The binder, an antibody Fv, covers a mostly helical surface of the cytotoxic translational repressor of a toxin-antitoxin stability system from Halobacteria. A hydrophobic patch lies where the helices meet a short strand, with lysines on one flank and acidic residues around much of the rim.

Target sequence: MGHNIELTETLVASLEQLEKQDAKRILNKLEDIEDFPEHFLDRLKNHPGYKLRVGDFRVLVDWDKGEQILYAIDVFERKKEYRELGKYREVWGSWRDD

Starting design: VH: EVQLVQSGAEVKKPGESLKISCKGSGYTFRGGGIAWVRQMPGKGLEWMGMIQLVFSEIRYSPSFQGQVTISADKSITTAYLQWSSLKASDTAMYYCARGTSSLSTPLRYWGQGTLVTVSS VL: DIVMTQTPLSSPVTLGQPASISCRSSQSLLNSPGRNVLSWLQQRPGQPPRLLIYKASNRFSGVPDRFSGSGAGTDFTLKISRVEAEDVGVYYCMQYVKSPHTFGGGTKVEIK

This is the structural model for those sequences.
Amino acid sequence: MGHNIELTETLVASLEQLEKQDAKRILNKLEDIEDFPEHFLDRLKNHPGYKLRVGDFRVLVDWDKGEQILYAIDVFERKKEYRELGKYREVWGSWRDD
Amino acid sequence: EVQLVQSGAEVKKPGESLKISCKGSGYTFRGGGIAWVRQMPGKGLEWMGMIQLVFSEIRYSPSFQGQVTISADKSITTAYLQWSSLKASDTAMYYCARGTSSLSTPLRYWGQGTLVTVSS
Amino acid sequence: DIVMTQTPLSSPVTLGQPASISCRSSQSLLNSPGRNVLSWLQQRPGQPPRLLIYKASNRFSGVPDRFSGSGAGTDFTLKISRVEAEDVGVYYCMQYVKSPHTFGGGTKVEIK
Repeated sequence: MGHNIELTETLVASLEQLEKQDAKRILNKLEDIEDFPEHFLDRLKNHPGYKLRVGDFRVLVDWDKGEQILYAIDVFERKKEYRELGKYREVWGSWRDD
Repeated sequence: EVQLVQSGAEVKKPGESLKISCKGSGYTFRGGGIAWVRQMPGKGLEWMGMIQLVFSEIRYSPSFQGQVTISADKSITTAYLQWSSLKASDTAMYYCARGTSSLSTPLRYWGQGTLVTVSS
Repeated sequence: DIVMTQTPLSSPVTLGQPASISCRSSQSLLNSPGRNVLSWLQQRPGQPPRLLIYKASNRFSGVPDRFSGSGAGTDFTLKISRVEAEDVGVYYCMQYVKSPHTFGGGTKVEIK
């Protein structure tokens, strides 16, 4: 059963700062995973979210299994993953307006 | 909820210009793509083209390339379909529909349609 | 352009009975990951189209389970297990594997 993909304002802003080729690769990968998110998403350690690997990039994902929605929250280089994840601990889920 | 609200019906004469709108709400508009679909009276659906909003990339069906202009204003979450010179054969219902940011995504949400009538 | 051919053009059905609609494409609808990039849309009288099925077999949110999609490659089917009065309308298949995206000619489902 497939999932809906929702992009947050933050993800879009981050994509706009990347090379167009990289941003397209990330968006295409997000579309690819909607049927089998469990195959592609890794659960984060000590964090409620998931990550999607796309080359040297990591996409932070909030997986709402109940509504079958994948919220793509942000993208960053794999080197910066630990630092970037810290930004989201206290605001986790705020993009789910419903 | 995701909503696409289109501008109202238009009655025009051949040769006139027209710009119709499609306002999105209930989702991150800048992260989505908007497609335009024509339905001539009593006929089926025709994909006209789309705009991917992250990159402002526009792709037209060859049948509509050069016949219409697709655009968007991200600041007011609105996409547009525009003719510089209408023909009677442009009489149709025009729908906008939301996909994701990818060009290969299904049209999940549809606007209510804008009826355009072009007659002498 | 990928040509989408639907049959039948019209499907009069008794309430509570099944309906089956075929869609055939001139080229394979498999994308690089191996997914069948085919949607089914419903257009009730006087309404805009709405998505029923995407990627050949996935029901969209809020679509009743009496609607099911199947098929692969170039040959696809939409089934309605028990037709209800609200199912009257025109059904379209649509490919979105290649630009331009193209629709089938439509199948009118009506109650006889």

Numbering runs sequentially along each chain, and binder residues are marked heavy or light. All structures here are predicted, and every shift in binding is a computational model's assessment of them, with nothing measured.

At the start, heavy Val54, Phe55 and Ser101 gather around target Leu27. Heavy Arg30 pairs with target Glu9 and Glu16, and heavy Glu57 with target Lys20 and Lys24. Light Arg35 and Lys55 face the target's acidic stretch from Glu31 to Asp35.

The first step is heavy Ser101→Phe in CDR-H3, where the serine rests against target Leu27. Computed binding goes up, and this design becomes the current lead. The ring reaches target Ile5, Leu7, Leu30 and Glu31 as well as Leu27, so it probably buries nonpolar surface that the small, polar serine leaves open.

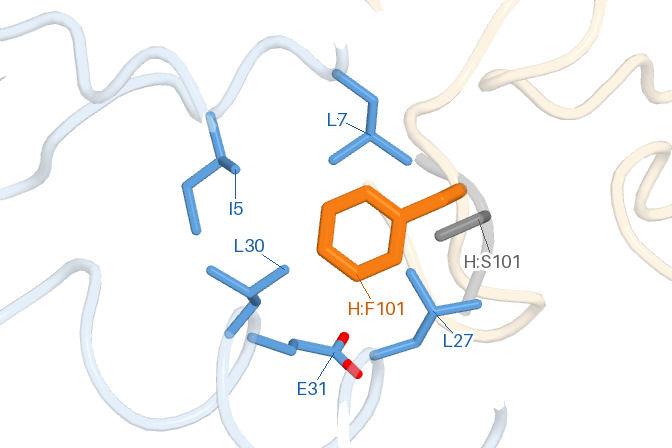
Heavy Ser101→Phe with target Ile5, Leu7, Leu27, Leu30 and Glu31, showing the old side chain in gray, the new one in orange and target residues in blue. Only one of the repeated predictions is pictured each time, with dashes for its possible hydrogen bonds; a bond that most other predictions lack is treated as absent in the text.

Heavy Val54→Trp changes a CDR-H2 residue that also lies on target Leu27. It is expected to reduce affinity sharply, and valine stays. The tryptophan cannot be placed with confidence, so its contacts are unknown, though the site may simply be too tight for a large aromatic group.

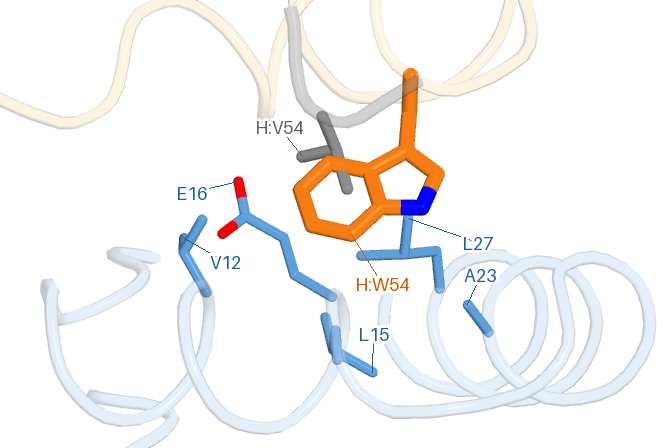
Heavy Val54→Trp with target Val12, Leu15, Glu16, Ala23 and Leu27.

Heavy Phe101→Arg replaces the ring that covers target Ile5, Leu7, Leu27, Leu30 and Glu31. Computed binding falls far below that of the current lead, which keeps phenylalanine. No reliable pose emerges for the arginine. A plausible cause is the cost of burying a charge among hydrophobic side chains, even with a glutamate nearby.

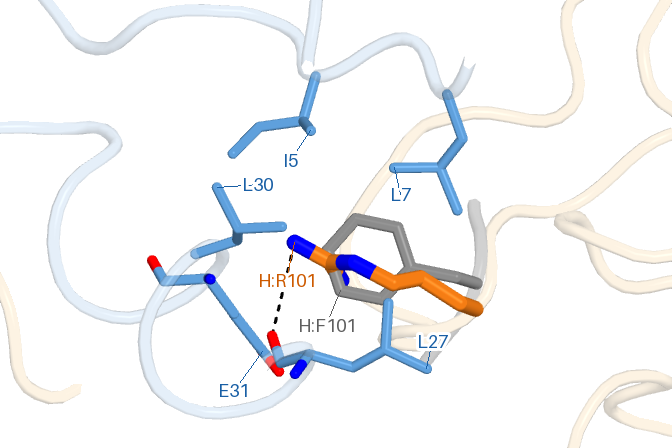
Heavy Phe101→Arg among target Ile5, Leu7, Leu27, Leu30 and Glu31.

In CDR-H2, heavy Gln52→Phe alters a residue that only grazes target Leu27. Computed binding is about level, and the change is not kept. The phenylalanine settles against target Leu27 while heavy Val54 loses its contact there, which suggests that one nonpolar contact is merely traded for another.

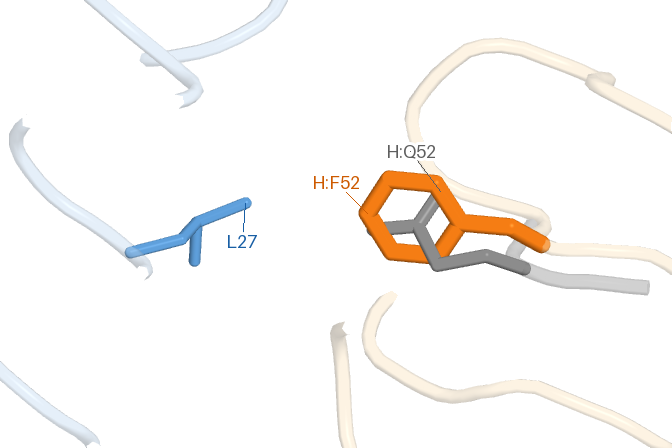
Heavy Gln52→Phe beside target Leu27.

Heavy Phe101→Leu puts a branched aliphatic group where the ring meets the patch around target Leu7 and Leu27. Predicted affinity hardly moves, so phenylalanine remains. Leucine touches the same target residues and adds a backbone hydrogen bond to target Glu31, while heavy Arg108 loses a bond to target Asn4. The position seems to need hydrophobic bulk, aromatic or otherwise.

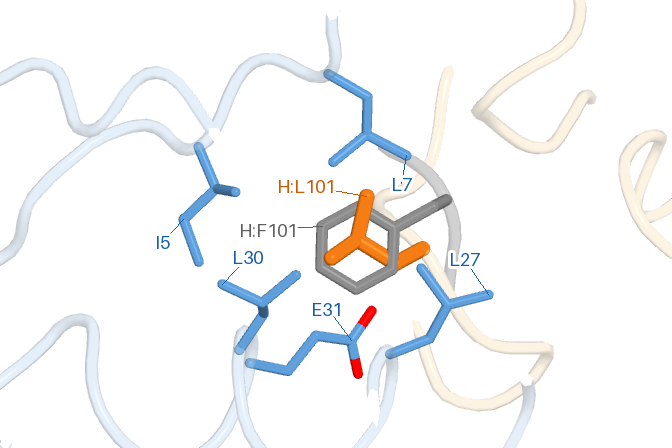
Heavy Phe101→Leu with target Ile5, Leu7, Leu27, Leu30 and Glu31.

Light Asn58→Phe is in CDR-L2, where the asparagine of the current lead just brushes target Gly2. The step leaves computed binding essentially unchanged and is set aside. The ring lies against target Asp35, and a charged partner probably offers it little hydrophobic benefit.

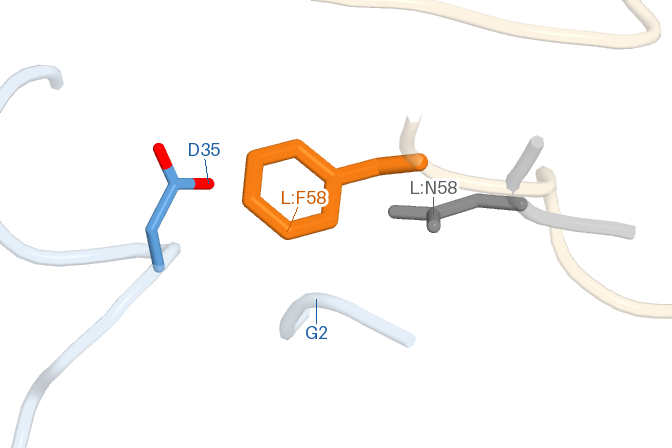
Light Asn58→Phe with target Gly2 and Asp35.

Heavy Arg30→Tyr replaces a CDR-H1 residue that forms salt bridges with target Glu9 and Glu16 and leans on Val12. Computed binding goes down steeply, and arginine is retained. Where the tyrosine sits is uncertain, but a neutral side chain cannot form those salt bridges, which likely accounts for the loss.

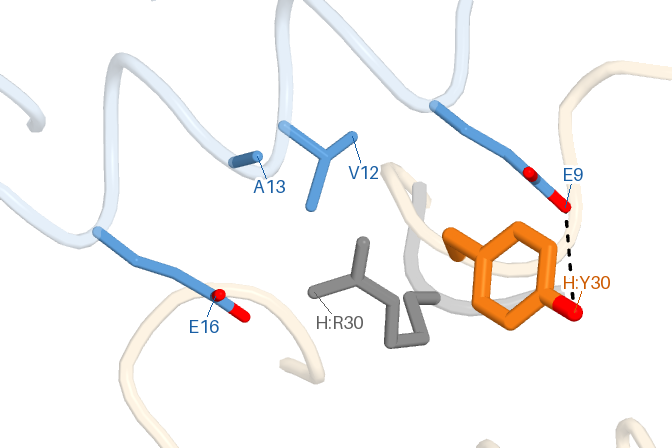
Heavy Arg30→Tyr with target Glu9, Val12, Ala13 and Glu16.

In CDR-L1, light Pro33→Lys changes a residue in only marginal contact with target Asp32. This is expected to enhance affinity, and it joins heavy Phe101 in the current lead. The lysine forms salt bridges with target Glu31 and Asp32 and hydrogen bonds to the side chain and backbone of target Asn28. A flexible cation appears to suit this acidic rim, outweighing the contacts lost between heavy Arg108 and target Asn4 and between light Lys55 and target Glu34.

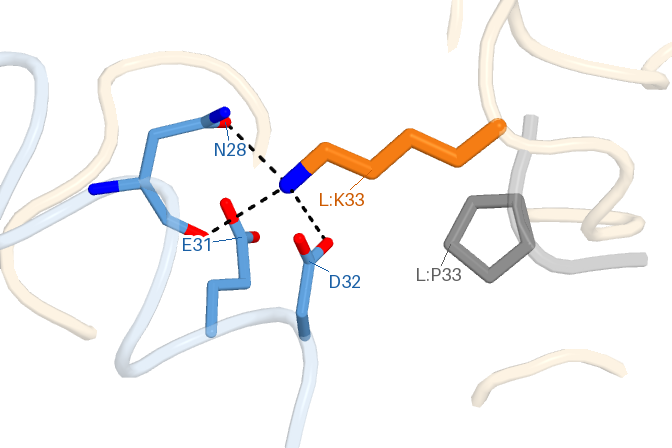
Light Pro33→Lys with target Asn28, Glu31 and Asp32.

Light Asn58→His replaces an asparagine that now hydrogen bonds to target Asp35. Computed binding holds steady, and the current lead is unaltered. Histidine makes only faint contact with that aspartate, so the hydrogen bond is probably worth little at this edge of the interface.

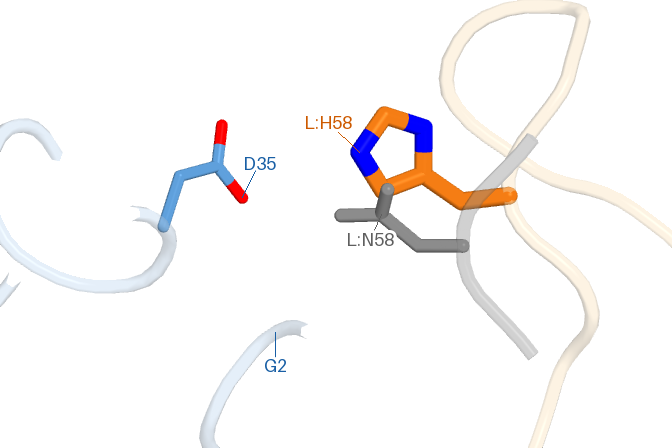
Light Asn58→His near target Gly2 and Asp35.

Heavy Gly31→Ile adds a side chain where CDR-H1 skims target Leu7 and Val12. A large drop in computed binding follows, and glycine stays. The isoleucine does press on target Leu7, Val12 and Leu27, but heavy Thr28 gives up its hold on the target from Leu7 to Glu9, and heavy Tyr27 takes its place. The added bulk seems to force the loop into a less favorable arrangement.

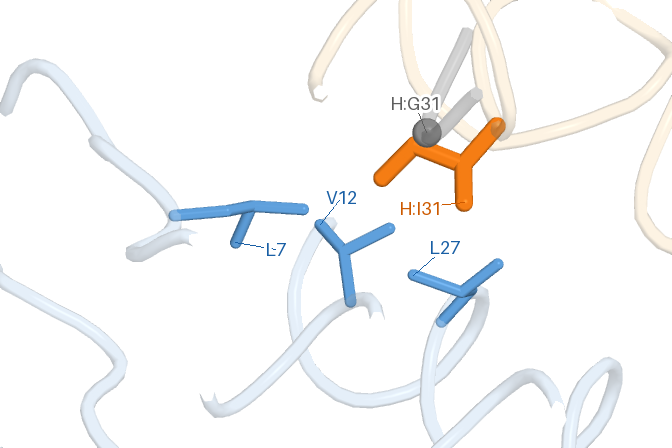
Heavy Gly31→Ile with target Leu7, Val12 and Leu27, the old binder laid onto the new pose.

Heavy Arg108→Lys, in CDR-H3, shortens a residue that is paired with target Glu34. No real effect on affinity is predicted, and arginine is kept. The lysine hydrogen bonds to target Asn4 instead, so either the new bond compensates or the salt bridge contributes little.

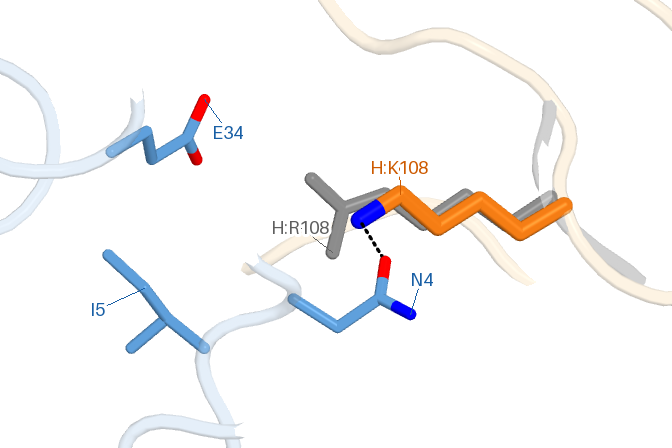
Heavy Arg108→Lys with target Asn4, Ile5 and Glu34.

Light Arg35→Tyr exchanges a CDR-L1 residue that bonds to the backbone of target Glu31 and Asp32 and forms a salt bridge with Asp35. Computed binding goes down, so the change is dropped. Tyrosine scarcely reaches target Asp32, and contacts shift elsewhere, with heavy Lys74 finding target Glu16 and heavy Glu57 losing its salt bridge to target Lys20. The gains apparently cannot replace a group that engages both backbone carbonyls and a carboxylate.

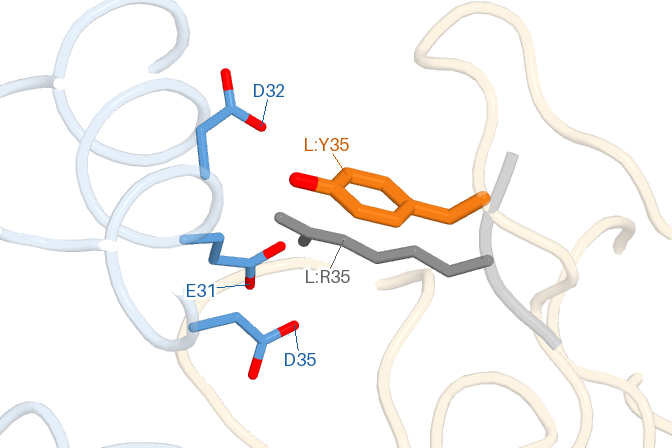
Light Arg35→Tyr with target Glu31, Asp32 and Asp35.

Heavy Gln52→Leu revisits the glutamine at the fringe of target Leu27. Computed binding is much the same, and glutamine remains. Leucine finds no lasting contact with the target. Taken with the phenylalanine variant, this suggests that the position has little influence on the interface.

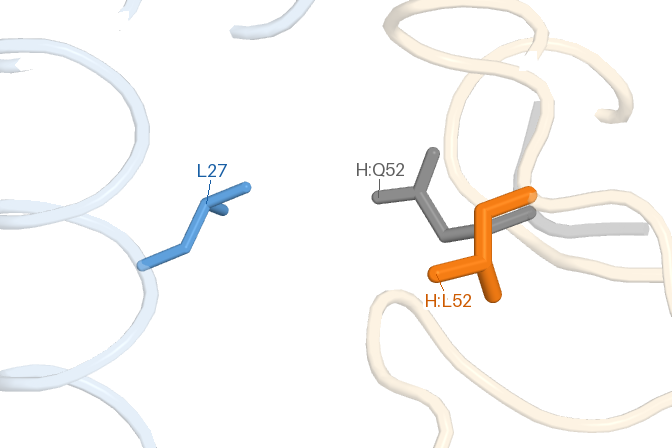
Heavy Gln52→Leu beside target Leu27.

At the base of CDR-H3, heavy Arg98→Tyr replaces the salt-bridge partner of target Glu6. The step is expected to reduce affinity and is not carried forward. Tyrosine has no stable contact with the target, and heavy Arg30 also loses its bridge to target Glu9. Weaker charge pairing along this acidic edge is the likely reason.

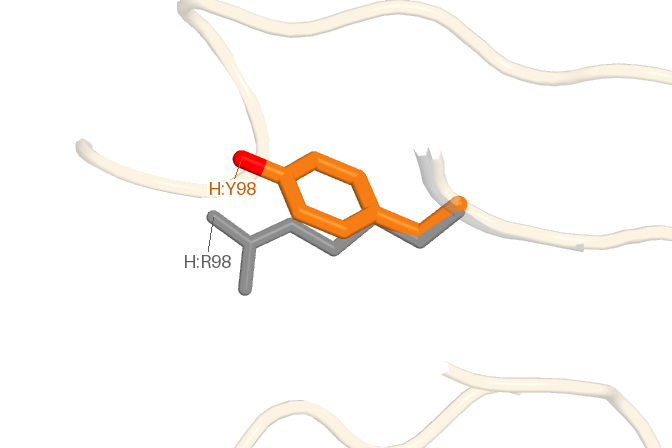
Heavy Arg98→Tyr, with the old binder superimposed on the new pose and no target residue near enough to draw.

Light Lys33→Arg swaps one cation for another at the contact with target Asn28, Glu31 and Asp32. Predicted affinity stays about where it is, and the current lead keeps lysine. Arginine preserves the salt bridges and the bond to the backbone of target Asn28, though not the bond to its side chain. Positive charge seems to matter more here than the shape that carries it.

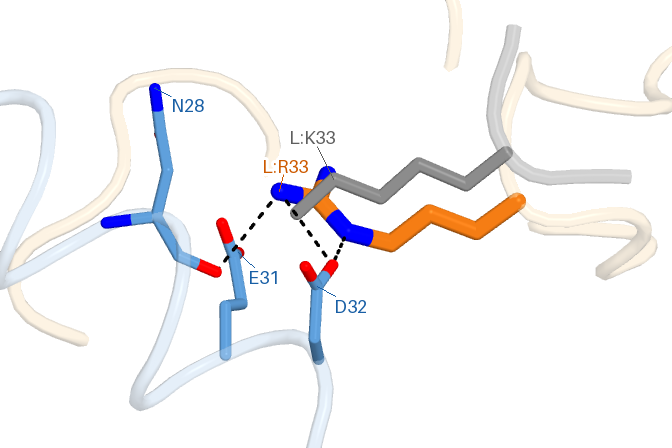
Light Lys33→Arg facing target Asn28, Glu31 and Asp32.

Heavy Gly33→Ser changes a CDR-H1 residue with no persistent target contact. Computed binding goes up, and serine enters the current lead. It makes no steady contact either, and the only addition is light Lys33 settling against target Glu31. The contacts do not really explain the gain, although serine may steady the loop.

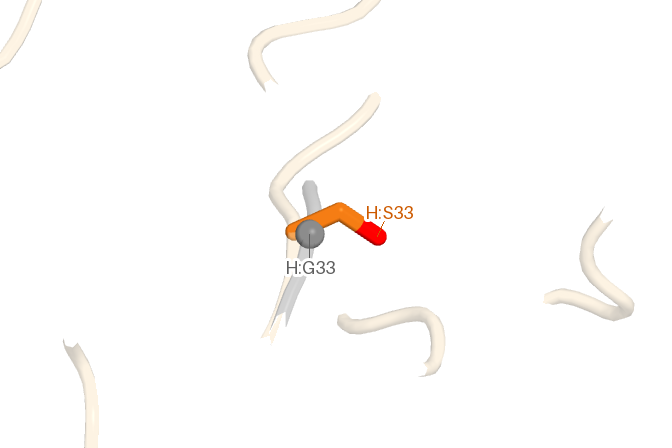
Heavy Gly33→Ser, with no target residue close enough to be shown.

Heavy Val54→Tyr places a phenol ring where valine meets target Leu27. Computed binding goes down by a wide margin, and valine is retained. Tyrosine touches target Val12, Leu15, Glu16, Ala23 and Leu27 and bonds to the target backbone. However, heavy Glu57 loses its salt bridges to target Lys20 and Lys24, and heavy Phe55 comes off Lys20. A large ring probably displaces the rest of CDR-H2, which would also fit the tryptophan result.

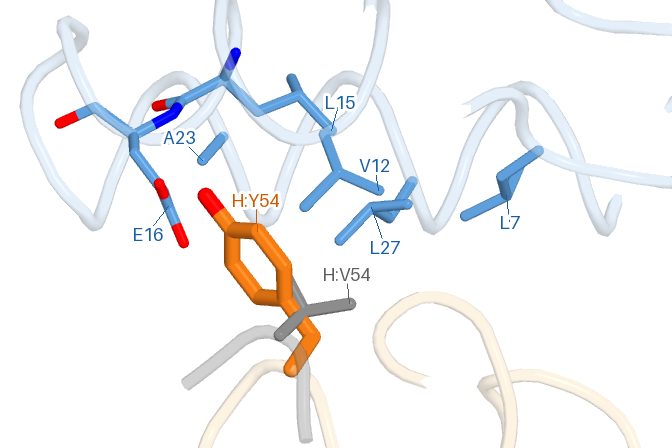
Heavy Val54→Tyr with target Leu7, Val12, Leu15, Glu16, Ala23 and Leu27.

Heavy Phe29→Met alters a CDR-H1 residue with only a glancing contact to target Glu9. It is expected to reduce affinity greatly, so phenylalanine stays. Methionine has no consistent target contact, and farther away light Arg35 loses its bonds to target Glu31 and Glu34 while heavy Ser102 and Arg108 pick those residues up. Direct contacts explain little, but the phenylalanine may support the loop from within.

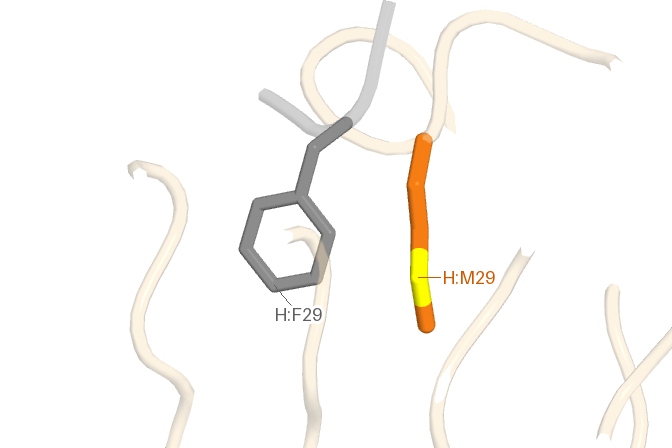
Heavy Phe29→Met, with no target residue within drawing distance.

The best design overall carries heavy Ser101→Phe, light Pro33→Lys and heavy Gly33→Ser. Its computed binding is far above that of the start, and its interface is predicted with confidence.

Final design: VH: EVQLVQSGAEVKKPGESLKISCKGSGYTFRGGSIAWVRQMPGKGLEWMGMIQLVFSEIRYSPSFQGQVTISADKSITTAYLQWSSLKASDTAMYYCARGTFSLSTPLRYWGQGTLVTVSS VL: DIVMTQTPLSSPVTLGQPASISCRSSQSLLNSKGRNVLSWLQQRPGQPPRLLIYKASNRFSGVPDRFSGSGAGTDFTLKISRVEAEDVGVYYCMQYVKSPHTFGGGTKVEIK

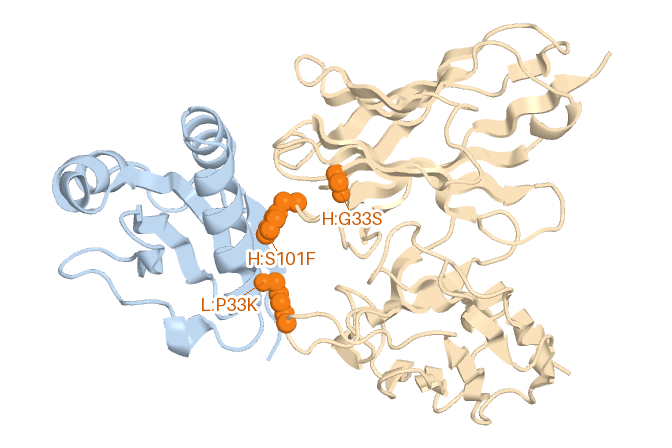
The whole final complex, with the target in pale blue, the binder in pale orange and the side chains that differ from the start as orange spheres.

Against this target, the predictions favor a hydrophobic center surrounded by complementary charges. Heavy position 101 needs a sizeable nonpolar side chain, phenylalanine or leucine, over target Ile5, Leu7 and Leu27, with a compact valine at heavy 54 and heavy Phe55 alongside. The acidic rim calls for cations: arginine at heavy 30, heavy 98 and light 35, and lysine or arginine at light 33. Light Lys55 on target Glu34 and Asp35, heavy Glu57 on target Lys20 and Lys24, and heavy Thr28 on the backbone of target Leu7 complete the modelled interface, though none is varied here. Within CDR-H1, the predictions prefer heavy Phe29, Gly31 and Ser33, perhaps for the shape they give the loop.

The changes tried at heavy 52, heavy 108 and light 58 make little computed difference. What the predictions disfavor is arginine in the hydrophobic center, tyrosine in place of the salt-bridging arginines, and extra bulk at heavy 31 or 54, even when the larger side chain touches more of the target.